Designing a nanobody against inactive dihydropteroate synthase 2

The target was inactive dihydropteroate synthase 2 from Mycobacteriales, possibly a single domain of it: MVDAVIGEVTAAAERAAAAGVARDRILIDPTHDFGKNTFHGLALLRHTKDLVNTGWPVLMALSNKDFVGETLGVGLTERLEGTLAATALAAAAGARMFRVHEVGPTRRVLEMVAAIQGERAPARTVRGLA

The starting nanobody, numbered sequentially rather than by an antibody scheme, was: QVQLVESGGGLVQAGGSLRLSCAVSGRTSSVYLNGWFRQAPGKEREFVAGIIVTTGTTYVADSAKGRFTISRDNAKNSVYLQMDSLKPEDTALYYCAAGVYVNIDHPSDPKDYDYWGQGTQVTVSS

Here is the predicted structure of the unmutated complex.
């Protein structure tokens, strides 16, 4: 299923480019398949690096998806932590484009991922270390 | 780890044009979003224009639509704001900004920008 989804979105992107759509106007969005069932959503997230490695810009629209609520057994108002965890893992795997509802919290998570990966300096470095 | 230096500001008469430049240095490979903001005395910092580095998609605030154009030269790591048909209300300190991630629905929120320049003054006389 995951390999088929990656193959299908990649083929669709190549067809659009071949039809004359500028490549910089094409992006792939695997999160359309997250609604099928929770196991498919988790599996696609595990393979985020494969999606990034296609070379197409990848959009991750993870906010408040049903797979988060089913995974944690929580309702819509309690999905933030799970959404942020999924976001952090996707960013660590190389995703850079997001569609998010919780802008502030998502910003902070992505800043931490970037800092951990050496792509962003800490805002403050006042704590002394020997 | 990303530095931004603006230039090109100055005094111009209403109806005139200016081109602002922003040199982006440091870990430029981590920058996926560039933007221009402005702040007039006594007002909040407001979004002017933004560009997504990988796709080239641009966003322009309603107040600048049709008059201002954002662009990026990837080889030079430079971001530009072409400002045409300038009005006195465009007078402000203009800031270049950069983000390491893109929220495609909300590129106009200053909280989505991780790095900021010191600003370049644009003054439009009537």
């Amino acid at each position: 299923m995951v390999d088929a989804v990656i193959g299908e979105v990649t083929a669709a992107a190549e067809r659009a480019a071949a039809a004359g759509v500028a490549r910089d106007r094409i992006l792939i969005d695997p999160t359309h398949d997250f609604g099928k069932n929770t196991f498919h959503g988790l599996a696609l997230l595990r393979h985020t690096k494969d999606l990034v490695n296609t070379g197409w810009p990848v959009l991750m629209a993870l906010s408040n998806k049903d797979f988060v609520g089913e995974t944690l057994g929580v309702g819509l108002t309690e999905r933030l932590e799970g959404t942020l965890a999924a976001t952090a893992l996707a960013a660590a795997a190389g995703a850079r484009m997001f569609r998010v509802h919780e802008v502030g919290p998502t910003r902070r998570v992505l800043e931490m991922v970037a800092a951990i990966q050496g792509e962003r300096a800490p805002a403050r470095t006042v704590r002394g270390l020997a | 780890q990303v530095q931004l230096v603006e230039s090109g500001g100055g005094l111009v008469q209403a109806g005139g044009s200016l081109r602002l430049s922003c040199a982006v240095s440091g870990r430029t490979s981590s920058v996926y979003l560039n933007g221009w903001f402005r702040q007039a005395p006594g007002k909040e910092r407001e979004f002017v224009a933004g560009i997504i580095v990988t796709t080239g998609t641009t966003y322009v605030a309603d107040s600048a639509k049709g008059r201002f154009t954002i662009s990026r030269d990837n080889a030079k790591n430079s971001v530009y704001l072409q400002m045409d048909s300038l009005k006195p209300e465009d007078t402000a300190l203009y800031y270049c900004a950069a983000g390491v991630y893109v929220n495609i629905d909300h590129p106009s929120d200053p909280k989505d920008y991780d790095y900021w320049g010191q600003g370049t003054q644009v003054t439009v006389s009537s």

Every structure and effect described here was computed, by comparing predicted interfaces, and none was measured.

Step 1 made the swap Y101S in CDR3 of the starting design, the first incumbent, and predicted affinity was far lower. The binder's Tyr101 had packed against Ala91, Arg96, Phe98 and Leu110 of the target, a largely nonpolar patch. With serine, the nanobody could not be placed reliably. Serine keeps a hydroxyl group but has no ring, so the loss of packing surface was a likely cause.

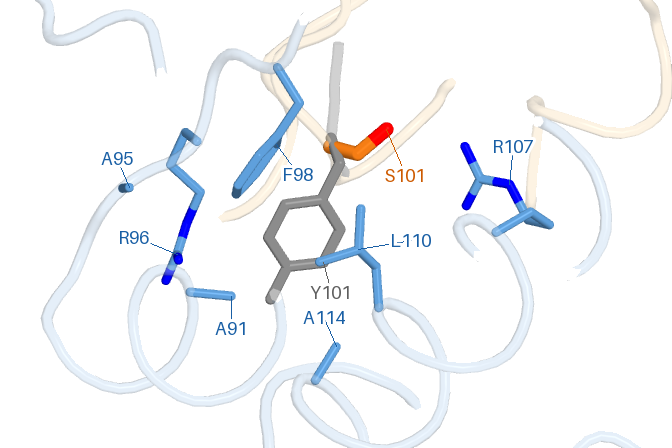
Y101S overlaid on the earlier pose near target Ala91, Arg96, Phe98 and Leu110, with the old side chain gray, the new one orange and target residues blue. Only one of the repeated predictions is pictured each time, with dashes for its possible hydrogen bonds; the text follows the consensus of the predictions, so the two can differ.

Step 2 tried Y101H, which was predicted to diminish binding sharply. Again no dependable binding mode emerged. Histidine is aromatic, but its ring is smaller and more polar than tyrosine's, and presumably made a poor partner for the target's Phe98 and Leu110.

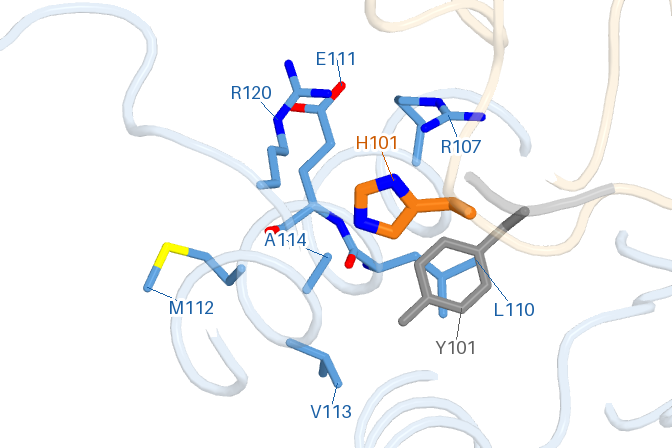
Y101H overlaid on the earlier pose, with target Arg107, Leu110, Glu111 and Ala114.

In step 3, Y101L gave a much lower predicted affinity. Leucine is hydrophobic, yet the position of the nanobody became uncertain here too. Nonpolar character alone was evidently insufficient, which suggested that the reach or flat shape of tyrosine mattered.

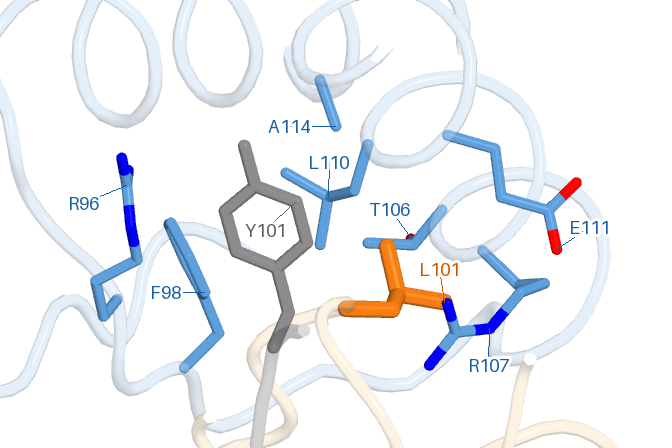
Y101L overlaid on the earlier pose, with target Arg96, Phe98 and Leu110.

Step 4 introduced Y32F in CDR1, and predicted affinity was essentially unchanged. Phenylalanine lay against the target's Arg96 just as Tyr32 had, so the hydroxyl appeared dispensable. A salt bridge formed elsewhere, between binder Asp109 and target Arg107, without evident benefit. The incumbent was retained.

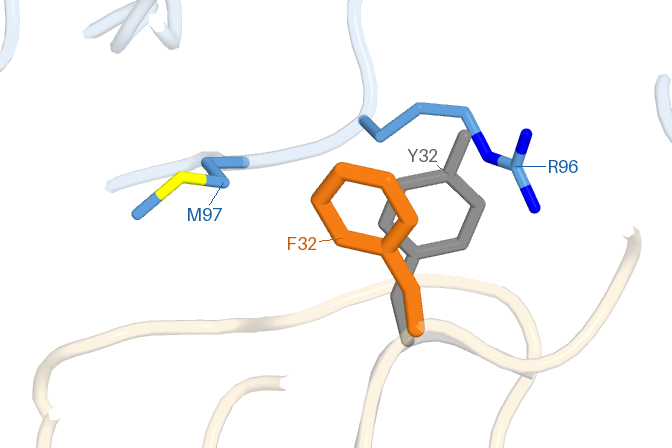
Y32F beside target Arg96 and Met97.

Step 5 combined two CDR3 swaps, I104L/Y113L, and the pair was predicted to diminish binding. The binder's Ile104 had packed on target Leu59 and Arg99 while its backbone hydrogen-bonded to that of target Phe98. Binder Tyr113 had made no consistent contact. The variant had no trustworthy pose. Moving the branch point of residue 104 may have spoiled a close fit, or Tyr113 may have supported the loop, but the effects could not be separated.

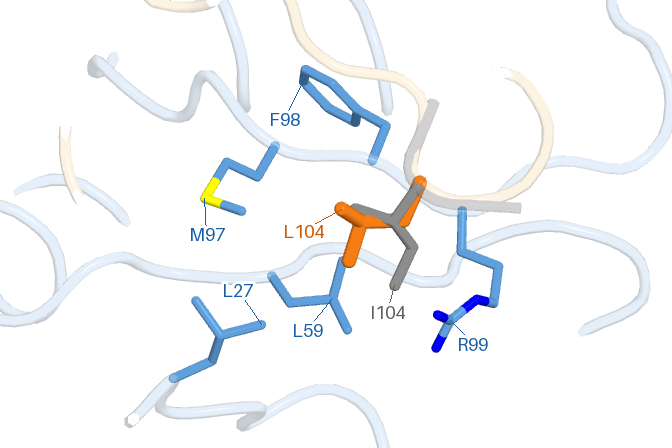
I104L with target Leu59, Phe98 and Arg99.

With Y101V in step 6, predicted affinity was far lower. The complex was too uncertain for new contacts to be assigned. Short, branched valine probably could not span the target surface from Ala91 to Leu110 as tyrosine had. The starting design remained the incumbent.

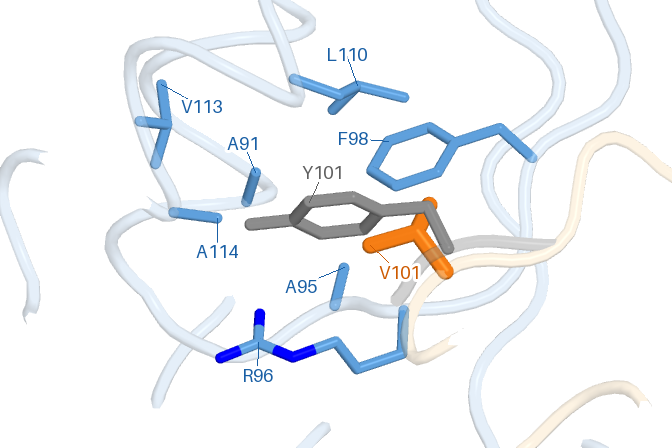
Y101V with target Ala91, Arg96, Phe98 and Leu110.

Step 7 made the CDR3 swap N103V, which was predicted to boost binding. The binder's Asn103 had packed only on target Val100. Valine made light contact with a broader area of the target, comprising Phe98, Val100, Val103, Thr106, Arg107 and Leu110. Much of this pocket is nonpolar, so it plausibly suited a hydrocarbon side chain better than an amide, which is costly to strip of water.

Neighboring contacts shifted too. Binder Ile104 gained packing on target Phe98, and the backbone of binder His106 hydrogen-bonded to target Arg107, while binder Arg27 lost its hydrogen bond to the backbone of target Gly118. The N103V design became the incumbent.

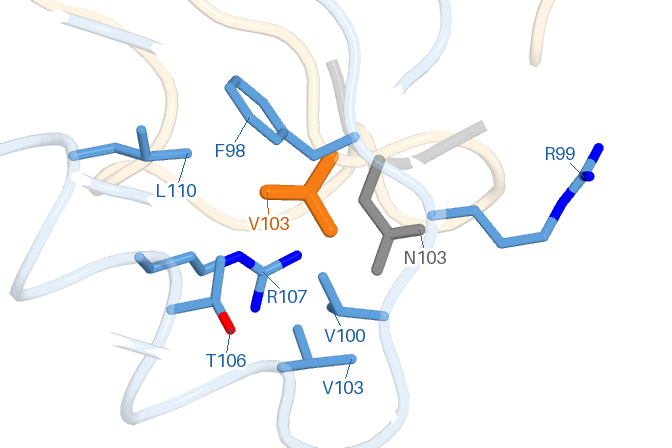
N103V among target Phe98, Val100, Val103, Thr106, Arg107 and Leu110.

Step 8 tested I104W, and predicted affinity was lower than the incumbent's. The binder's Ile104 had by now packed on target Leu59, Phe98 and Arg99. Tryptophan preserved the backbone hydrogen bond to Phe98 and the contact with Arg99, but no longer packed on Leu59 or Phe98. Its broad, rigid ring seemingly could not settle where isoleucine had fitted, so the larger side chain touched less of the target.

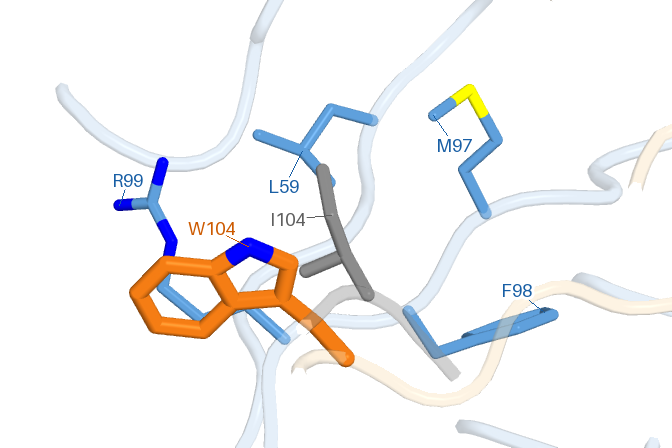
I104W with target Leu59, Met97, Phe98 and Arg99.

The double swap Y101W/Y113E in step 9 was predicted to diminish binding. In the incumbent, Tyr101 had contacted target Ala91, Arg96, Leu110, Val113 and Ala114. Tryptophan kept Arg96 and Leu110 but exchanged the small nonpolar residues for the charged Arg107 and Glu111, perhaps because it could not sit in the same orientation. Binder Glu113 formed a backbone hydrogen bond with target Arg120, which Tyr113 had only grazed. The loss could not be assigned to either swap alone, and neither was kept.

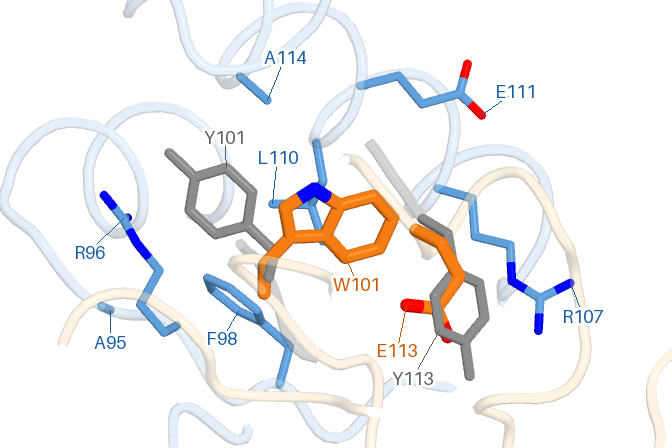
Y101W/Y113E, with target Arg96, Arg107, Leu110, Glu111 and Ala114.

Step 10 paired a CDR1 swap with one in CDR3, R27W/H106T, and predicted affinity came out lower. The binder's Arg27 had formed a salt bridge with target Glu119, whereas tryptophan found no lasting partner. Binder His106 had packed on target Val103 and hydrogen-bonded through its backbone to Arg107. Threonine still bonded to Arg107 but gave up the packing. Nearby, binder Tyr115 lost a hydrogen bond to target Glu119. Any of these losses might have contributed.

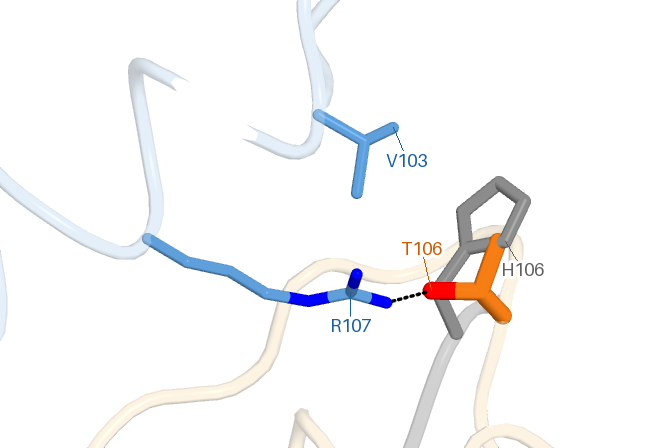
H106T beside target Val103 and Arg107.

In step 11, T55Y/V102W was predicted to diminish binding. Thr55, in the binder's CDR2, had made a backbone hydrogen bond with target Asp24 and packed on Leu27. Val102, in CDR3, had packed on target Met97 and paired its backbone with those of Arg96 and Phe98, much as neighboring strands do in a sheet. The variant yielded no credible pose. Backbone pairing requires close approach, which a bulky ring at either position could have obstructed.

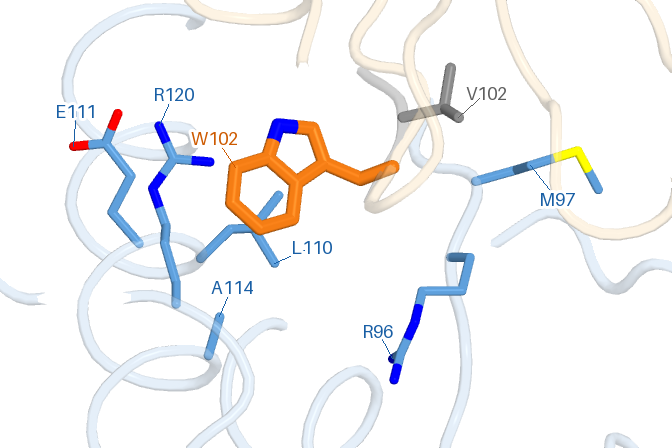
V102W with target Arg96, Met97 and Leu110.

Step 12 made the single swap R27I, and predicted affinity was lower. Like tryptophan before it, isoleucine at binder position 27 lost the salt bridge to target Glu119 and made no stable contact in its place. In this incumbent, a long, positively charged side chain apparently served the acidic residue better than a nonpolar one.

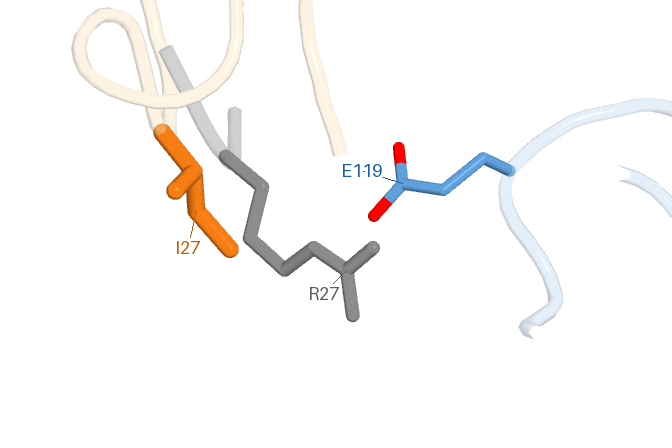
R27I near target Glu119.

Step 13 tried I52L in CDR2, with no appreciable change in predicted affinity. Both isoleucine and leucine only brushed the target's Met97. Binder Tyr32 and Ile104 gained contact with Met97, while Ile104 lost its packing on target Phe98. So light a contact probably placed little demand on side-chain shape, and the N103V design stayed the incumbent.

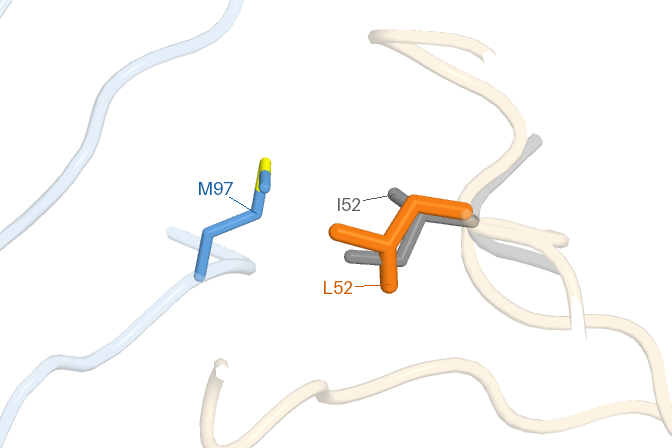
I52L beside target Met97.

Step 14 introduced T54I/V103F, and predicted affinity was higher. In CDR2, isoleucine packed on target Pro57, as Thr54 had. The clearer change was at binder position 103, where phenylalanine packed against all the target residues that valine had merely skimmed: Phe98, Val100, Val103, Thr106, Arg107 and Leu110. The series from asparagine through valine to phenylalanine suggested a nonpolar pocket with room for a ring, although Ile54 may have shared in the gain.

Binder Asp105 also formed a salt bridge with target Arg99. The bridge from binder Arg27 to target Glu119 disappeared, so a favorable prediction did not always depend on it. Both swaps were carried into the new incumbent.

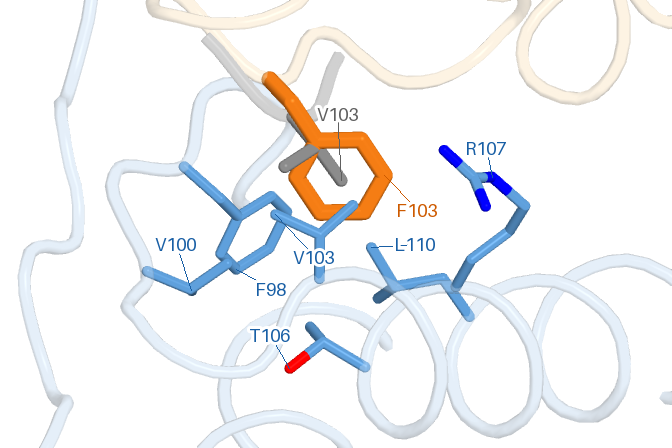
V103F among target Phe98, Val100, Val103, Thr106, Arg107 and Leu110.

In step 15, Y32Q left predicted affinity about where it had been. Glutamine packed on the target's Arg96, as tyrosine and phenylalanine had done. Binder position 32 therefore did not seem to need an aromatic ring. The swap was not adopted.

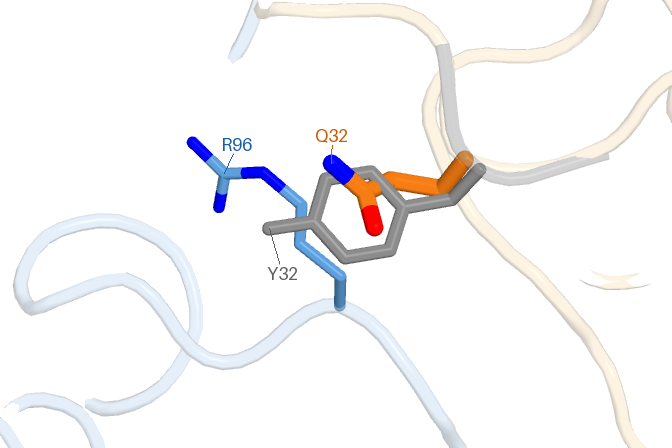
Y32Q beside target Arg96.

Step 16 made the CDR3 swap D114W, which was predicted to boost binding. The binder's Asp114 had formed a salt bridge with target Arg120, and tryptophan replaced it with packing on target Ala114 and Arg120. An exposed salt bridge often contributes little because water competes for both charges, whereas an indole ring can bury nonpolar surface and lie along an arginine. In the starting design, Asp114 had also sat near the like charge of target Glu111, so removing the acid may have helped. The variant became the incumbent, even though binder Lys111 now lay close to the positive target Arg107.

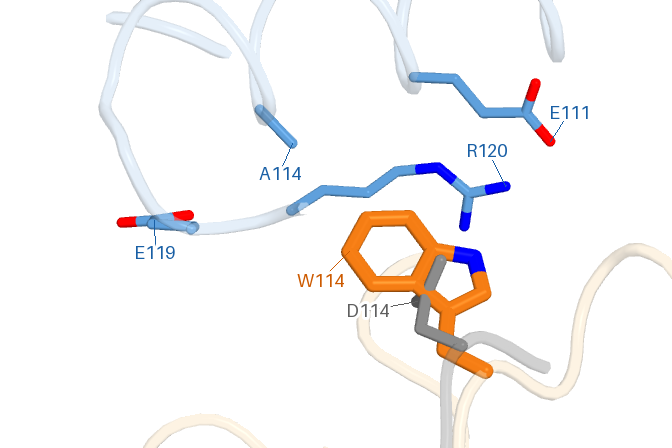
D114W with target Glu111, Ala114, Glu119 and Arg120.

The best design overall thus differed from the start by T54I/N103F/D114W. Its predicted affinity was far higher, and its interface was modelled with confidence. Its sequence was: QVQLVESGGGLVQAGGSLRLSCAVSGRTSSVYLNGWFRQAPGKEREFVAGIIVITGTTYVADSAKGRFTISRDNAKNSVYLQMDSLKPEDTALYYCAAGVYVFIDHPSDPKDYWYWGQGTQVTVSS

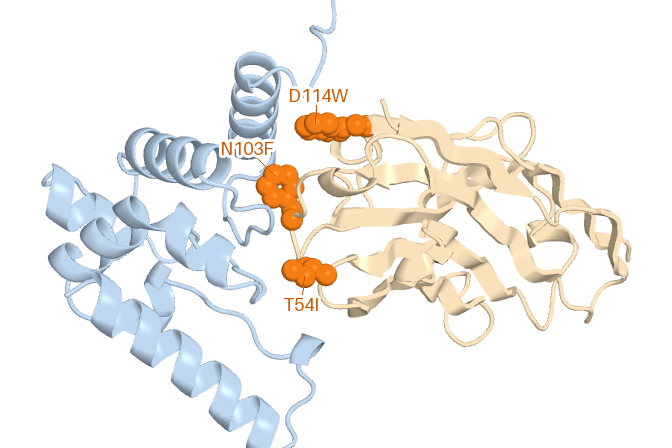
The whole final complex, with the target pale blue, the binder pale orange and the side chains that differ from the start as orange spheres.

The predictions favored a binder whose CDR3 paired its backbone with target Arg96 and Phe98, through Val102 and Ile104, and filled the nonpolar surfaces alongside. They favored tyrosine at binder position 101, against target Ala91, Arg96, Phe98 and Leu110, and a hydrophobic residue at 103, with phenylalanine in the best design, for the pocket lined by target Phe98, Val100 and Leu110. Isoleucine suited position 104, and tryptophan at 114 was preferred to an acid beside target Ala114 and Arg120. Around this core, binder Asp105 paired with target Arg99, and binder Asp109 and Asp112 with target Arg107. CDR2 covered target Pro57 and Met97, while binder positions 32 and 52 tolerated the alternatives tried.

The predictions argued most strongly against smaller side chains at binder position 101. They also disfavored tryptophan at 104 and a nonpolar residue at 27 while arginine there reached target Glu119. Added bulk at 55, 101 and 102 was suspect, though tested only in double swaps. Larger side chains were favored where they gained packing on the target without displacing the central CDR3 contacts.